The target is the bacterial ribonuclease VapC.

Target sequence: MVLVDTSVWIDFFNSQENEKVSQLKEAISNNEDIAICGVILTEVLQGIKNKKEYELVKEIFESLSYLEMNKIIFTDAANIYRNLRKAGITIRKPVDCMIASVAMNYKIALIHNDKDFDPIEEKLNLIQY

Starting minibinder: QRERRRERVERIKRRLRREYRRFVRRLLLALAERSNGENSEEVLELLRAALKIVRRHIERAEEAVEALQ

Backbone model:
């Protein structure tokens, strides 16, 4: 099972060619278990301007694994932010800590193309894909 | 006997869901391979229509298999 961040989904739907999109395409082609969480679902869907594309992506995403976010995941997200701040590192988007918390609590790898995850991978137990 | 039949029904339903998942994965890859934005609306309509047809077919097949219990 792999969690795919919004940054990779956006590049994927925009037909961008990069290593992370290639990793996602391989996971899809190999019928791997691909996961999202509520924050990722919202960020992807809110960014789709075309109504027909929005409805299609929404329906396709029903086939993905949906990882629930509970109080423990939200509390751990706050702890990720606080731990990095102690190390002199400020995450610009609180939602990145929430996404990292999901991956760490479910013990799965995260595919991302957002440098804000790099210190979480370096300093904490976030698994790179 | 009844338990064996239930297990067989659940195996068939899992196979149907797996095939649906594979089909949806192919649609997802097709969305990523768009090369011409001007034809996006037509392609999106075709993909949505295909998804609705297959989803409806899988749901009806699952219902038919369940009714055999």
């Amino acid at each position: 099972m792999v969690l795919v961040d919004t940054s990779v989904w956006i590049d994927f739907f925009n037909s961008q060619e990069n290593e992370k999109v290639s990793q996602l395409k391989e996971a899809i082609s190999n019928n791997e278990d691909i996961a999202i969480c509520g924050v990722i679902l919202t960020e992807v869907l809110q960014g789709i301007k075309n109504k027909k594309e929005y409805e299609l992506v929404k329906e396709i995403f029903e086939s993905l694994s949906y990882l629930e976010m509970n109080k423990i995941i939200f509390t751990d997200a706050a702890n990720i932010y606080r731990n990095l701040r102690k190390a002199g590192i400020t995450i610009r988007k609180p939602v990145d800590c929430m996404i990292a918390s999901v991956a760490m609590n479910y013990k799965i790898a995260l595919i991302h193309n957002d440098k804000d995850f790099d210190p979480i991978e370096e300093k904490l137990n976030l698994i790179q894909y | 006997q009844r338990e064996r039949r239930r297990e067989r029904v659940e195996r068939i339903k899992r196979r149907l869901r797996r095939e649906y998942r594979r089909f949806v994965r192919r649609l997802l890859l097709a969305l990523a391979e768009r090369s011409n934005g001007e034809n996006s609306e037509e392609v999106l309509e075709l993909l949505r229509a295909a998804l609705k047809i297959v989803r409806r077919h899988i749901e009806r097949a699952e219902e038919a298999v369940e009714a055999l219990q």

All structures and binding outcomes here are computed predictions, with no measurements behind them.

## Round 1: Glu45Asp/Arg48Ala

With Glu45Asp/Arg48Ala, the binder likely ranks above the starting design. On its second helix, the shorter Asp45 keeps the salt bridge to target Lys52, while Ala48 only grazes target Leu56, where arginine lay against Glu55 and Leu56. Trimming flexible side chains may lower the cost of ordering them on binding. Both edits carry forward.

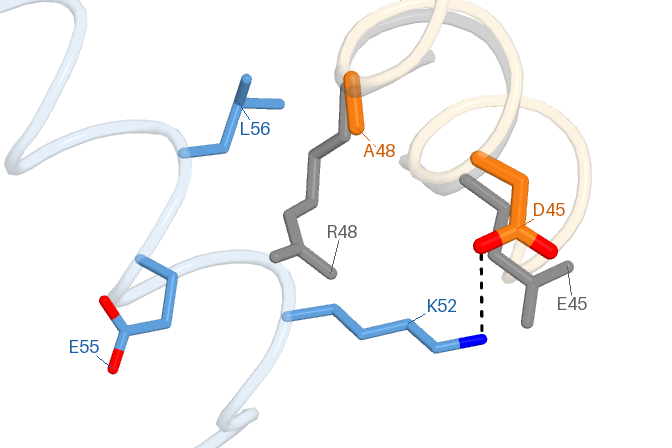
Glu45Asp/Arg48Ala, with old side chains gray, new ones orange, and target Lys52, Glu55 and Leu56 blue. Dashes in these pictures mark polar contacts in a single prediction; the text goes by what most predictions agree on, which may be fewer bonds.

## Round 2: Leu28Arg/Leu29Met

After Leu28Arg/Leu29Met, affinity will probably fall sharply, and the binder cannot be placed reliably. On its first helix, Leu28 had nestled among target Trp9, Phe12, Phe13, Ile28 and Ile60, with Leu29 against target Lys25 and Ile28. Forcing a charge into that hydrophobic pocket is the likelier problem, though methionine may contribute.

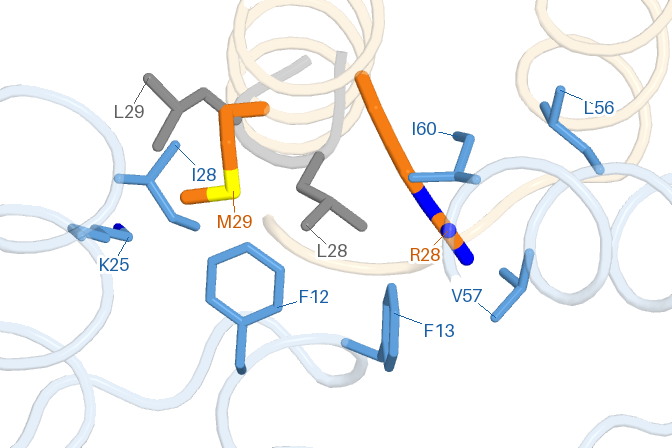
Leu28Arg/Leu29Met laid onto the earlier pose, near target Phe12, Phe13, Lys25, Ile28 and Ile60.

## Round 3: Leu28Phe/Glu41Asp/Asp45Leu/Leu47Met

Modelling suggests that Leu28Phe/Glu41Asp/Asp45Leu/Leu47Met severely hinders recognition of the target, leaving no dependable structure. Phenylalanine may overfill the pocket, and leucine cannot preserve the salt bridge from binder Asp45 to target Lys52. The other edits alter residues that touched target Asn50, Lys52 and Leu56, so the cause stays uncertain.

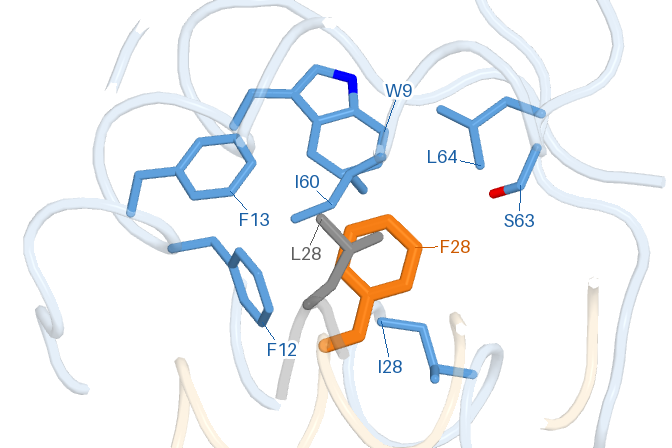
Leu28Phe among target Trp9, Phe12, Phe13, Ile28 and Ile60.

## Round 4: Arg25Ala

For Arg25Ala, the predicted effect on binding is favorable. Arginine rested against target Leu64, whereas alanine meets target Ile28. A small, helix-friendly side chain plausibly suits this nonpolar surface better than a long charged one. The edit carries forward despite the loss of hydrogen bonds to target Ser15 and Asn50.

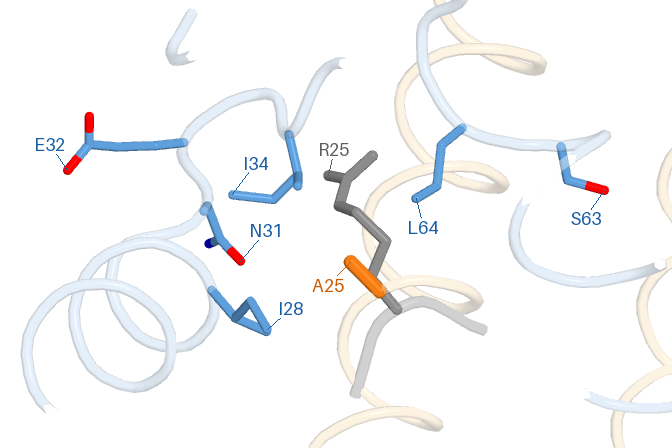
Arg25Ala near target Ile28, Glu32 and Leu64.

## Round 5: Arg22Glu/Leu28Ala/Leu47Val/Leu51Gln

With Arg22Glu/Leu28Ala/Leu47Val/Leu51Gln, the binder likely ranks below the best design so far. Its Ala28 reaches only Phe12 and Ile60 in the target pocket, and its Glu22 lacks arginine's hydrogen bond to the backbone of target Asn31. Binder Val47 and Gln51 retain their predecessors' partners, so an underfilled pocket and the missing bond are reasonable suspects.

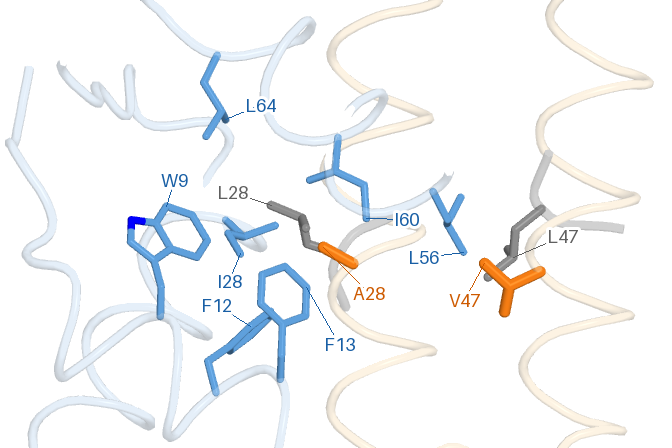
Leu28Ala/Leu47Val near target Trp9, Phe12, Phe13, Leu56 and Ile60.

## Round 6: Arg21Glu/Arg34Leu

Following Arg21Glu/Arg34Leu, affinity will probably decrease greatly. Binder Arg34 had a hydrogen bond to the backbone of target Phe13 and a salt bridge to target Glu53; leucine finds no lasting partner. Binder Glu21 still touches target Leu64 and hydrogen-bonds to Ser65, but its reversed charge may be unwelcome near target Asp33.

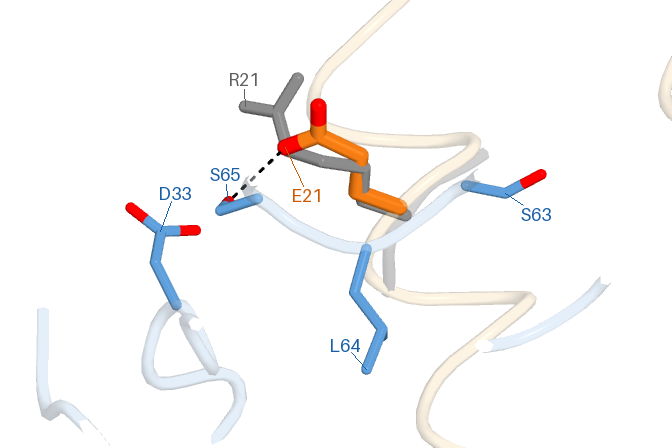
Arg21Glu beside target Asp33, Ser63, Leu64 and Ser65.

## Round 7: Arg22Ser/Arg34His/Glu41Tyr/Arg55Asn

Modelling suggests that Arg22Ser/Arg34His/Glu41Tyr/Arg55Asn hinders recognition. Binder Ser22 only brushes target Asn31, and binder positions 34, 41 and 55 give up salt bridges to target Glu53, Lys52 and Glu59, respectively. Tyrosine still leans on that lysine and asparagine hydrogen-bonds to target Glu59, but these contacts apparently cannot cover the combined loss.

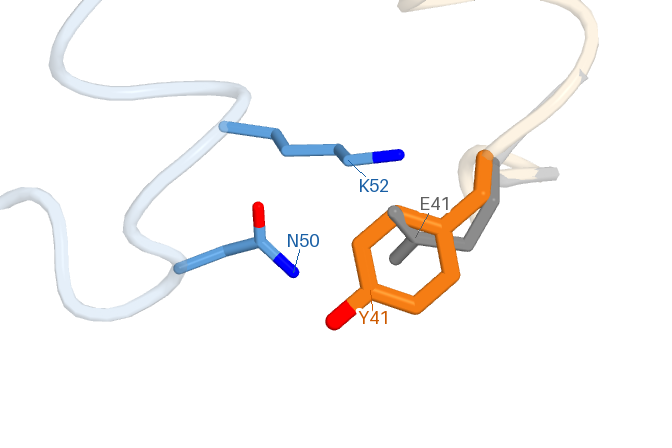
Glu41Tyr beside target Asn50 and Lys52.

## Round 8: Val24Leu/Leu29Trp/Arg34Glu/Leu51Trp

For Val24Leu/Leu29Trp/Arg34Glu/Leu51Trp, the computed effect on binding is strongly unfavorable, with no trustworthy placement. Three side chains grow where smaller ones already met target Ile60, Ile28 and Glu59, which could crowd the interface. Binder Glu34 may also repel target Glu53, which arginine attracted.

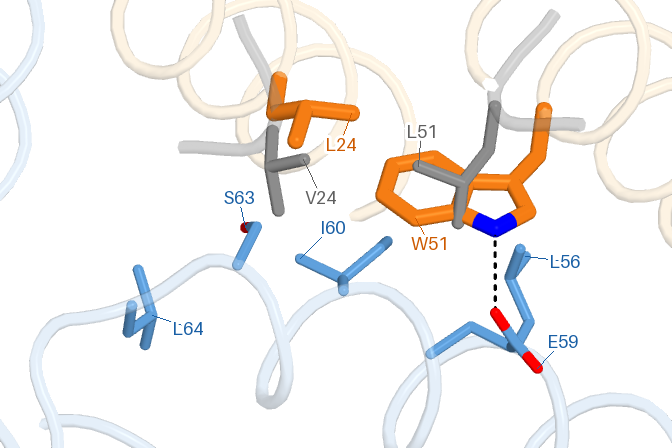
Val24Leu/Leu51Trp near target Leu56, Glu59, Ile60 and Ser63.

## Round 9: Leu51Phe

With Leu51Phe, the binder likely ranks below the best design so far. Leucine touched target Glu59, and the ring adds target Leu56 and Ile60. However, binder Val24 loses target Ile60, and binder Arg26 loses target Ser29. The ring may win its contacts by shifting the first helix, a reminder to look beyond the edited residue.

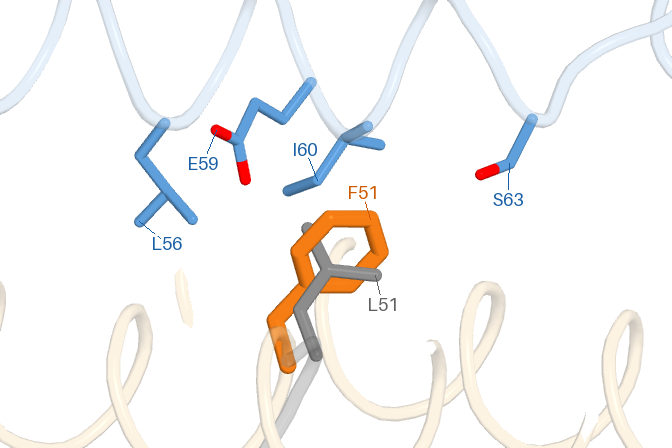
Leu51Phe near target Leu56, Glu59, Ile60 and Ser63.

## Round 10: Arg22Ala/Leu29Ile/Arg34Val/Leu51Phe

Given Arg22Ala/Leu29Ile/Arg34Val/Leu51Phe, affinity will probably decrease. Removing the arginines costs hydrogen bonds to the target backbone at Asn31 and Phe13, plus the salt bridge to target Glu53. Binder Ile29 trades target Lys25 for Phe12, and binder Phe51 again reaches target Ile60. That ring was unfavorable alone, so the other edits' share is unclear.

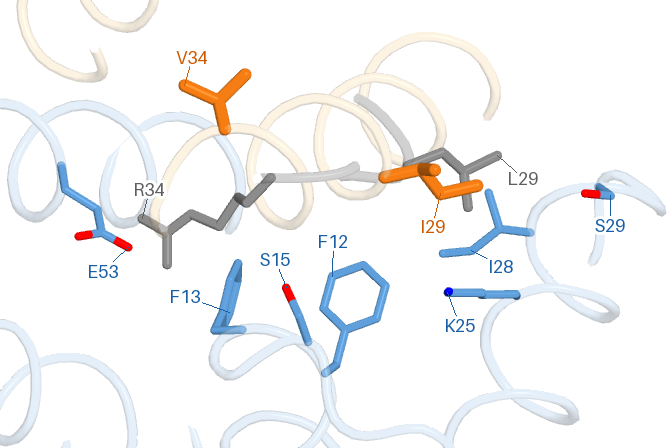
Leu29Ile/Arg34Val near target Phe12, Phe13, Lys25, Ile28 and Glu53.

## Round 11: Leu28Met/Arg55Gln

Modelling suggests that Leu28Met/Arg55Gln leaves recognition about the same. Methionine occupies the pocket, exchanging target Phe13 for Leu64, while glutamine replaces the salt bridge to target Glu59 with a hydrogen bond. A flexible nonpolar chain of roughly leucine's size seems tolerable in the pocket. Neither edit is kept.

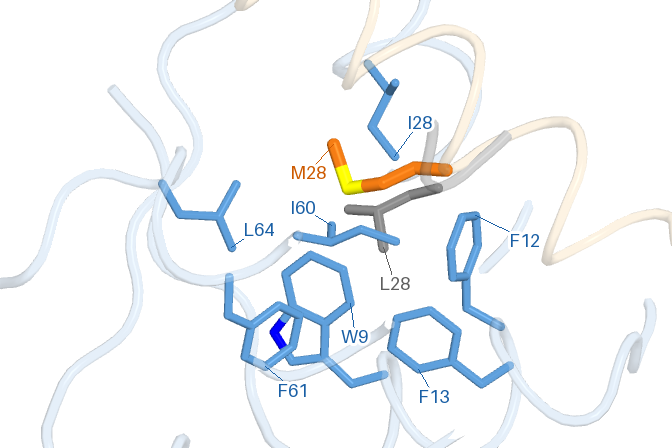
Leu28Met among target Trp9, Phe12, Phe13, Ile28, Ile60 and Leu64.

## Round 12: Leu31Ile

For Leu31Ile, the predicted effect on binding is neutral. Both isomers sit against target Phe13 and Leu56, suggesting that this patch accepts either branching pattern. The best design so far keeps leucine.

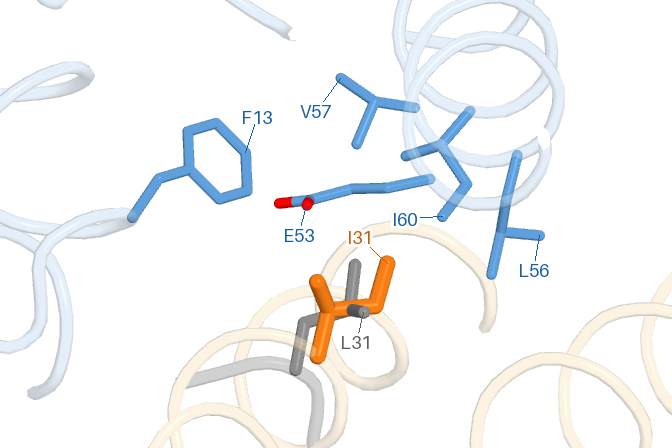
Leu31Ile near target Phe13, Glu53 and Leu56.

## Round 13: Leu28Lys/Glu41Ser

With Leu28Lys/Glu41Ser, the binder likely ranks far below the best design so far, and no reliable complex emerges. Serine cannot keep the salt bridge to target Lys52, but the resemblance to round 2 points toward lysine: burying a charge in the hydrophobic pocket would strip away its water with little in return.

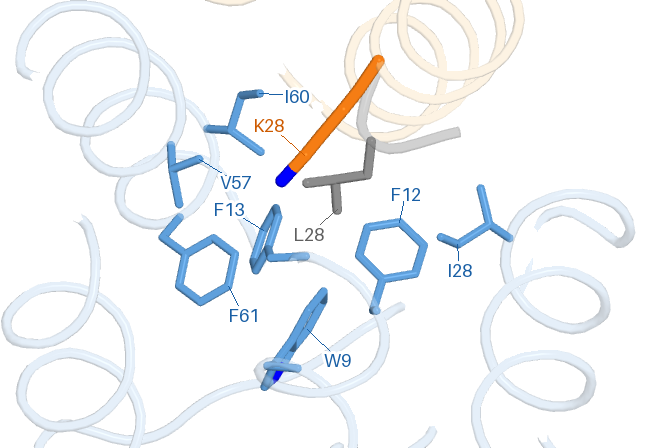
Leu28Lys laid onto the earlier pose, among target Trp9, Phe12, Phe13, Ile60 and Phe61.

## Round 14: Val24Gly/Ala30Lys/Leu31Ile/Ser40Lys

After Val24Gly/Ala30Lys/Leu31Ile/Ser40Lys, affinity will probably increase. Binder Lys40 forms a salt bridge to target Glu53 where serine had no steady partner, while binder Arg34 loses its own bridge there. Binder Ile31 also reaches that glutamate and retains target Phe13 and Leu56. Glycine gives up nearly all of valine's contact with target Ile60 and Ser63, and binder position 30 still makes no lasting contact.

The new charge pair is an attractive explanation, since Leu31Ile alone was neutral, but no variant isolates it. All four edits carry forward.

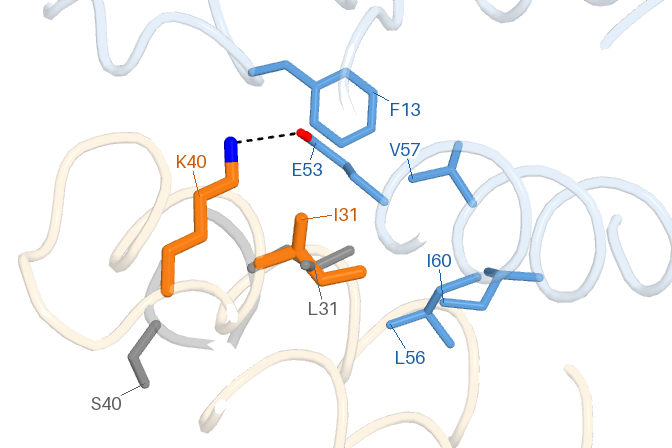
Leu31Ile/Ser40Lys near target Phe13, Glu53 and Leu56.

## Round 15: Tyr20Phe/Glu41Asn

Modelling suggests that Tyr20Phe/Glu41Asn hardly affects recognition. Either ring rests on target Ser63, so the hydroxyl appears dispensable. Asparagine keeps the hydrogen bond to target Asn50 and touches target Lys52 without a salt bridge, perhaps tolerably because binder Asp45 still supplies one. Neither edit is adopted.

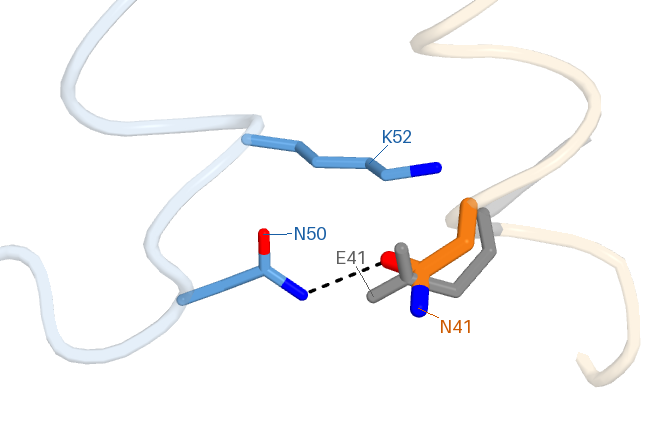
Glu41Asn beside target Asn50 and Lys52.

## Round 16: Leu29Phe

For Leu29Phe, the expected effect on binding is unfavorable. The ring meets target Phe12, Lys25 and Ile28, just as leucine did. Binder Ala25 loses target Ile28, hinting at crowding, but other contacts are gained, so the contacts do not clearly explain the result. Leucine stays.

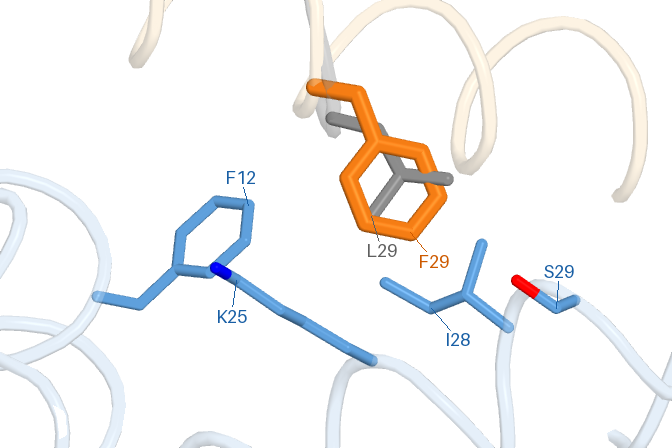
Leu29Phe near target Phe12, Lys25, Ile28 and Ser29.

## The final design and what VapC favors

The overall best comes from round 14 and carries Val24Gly/Arg25Ala/Ala30Lys/Leu31Ile/Ser40Lys/Glu45Asp/Arg48Ala. It is predicted to bind far better than the start, with a confidently modelled interface.

Final sequence: QRERRRERVERIKRRLRREYRRFGARLLLKIAERSNGENKEEVLDLLAAALKIVRRHIERAEEAVEALQ

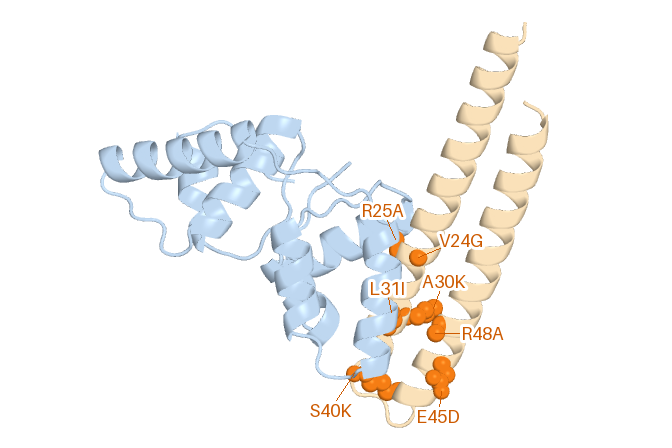
The final complex, with the target pale blue, the binder pale orange and side chains that differ from the start as orange spheres.

The predictions favor a core of medium-sized nonpolar side chains on the binder's first helix. Leucine at 28, or perhaps methionine, fills the pocket of target Trp9, Phe12, Phe13, Ile60 and Phe61. Beside it, binder position 29 suits leucine, 31 leucine or isoleucine, and 25 alanine. On the second helix, Leu44 and Leu51 provide further packing.

Around that core they favor complementary polar groups: binder Glu41 and Asp45 toward target Lys52, and binder Arg21, Lys40 and Arg55 toward target Asp33, Glu53 and Glu59, respectively. Neutral amides appear tolerable at binder positions 41 and 55.

They argue against aromatic bulk at binder positions 29 and 51. Less directly, because the evidence comes from combined edits, they also discourage a positive charge or a marked change in size at 28, and the removal of the binder's arginines at 21, 22 and 34.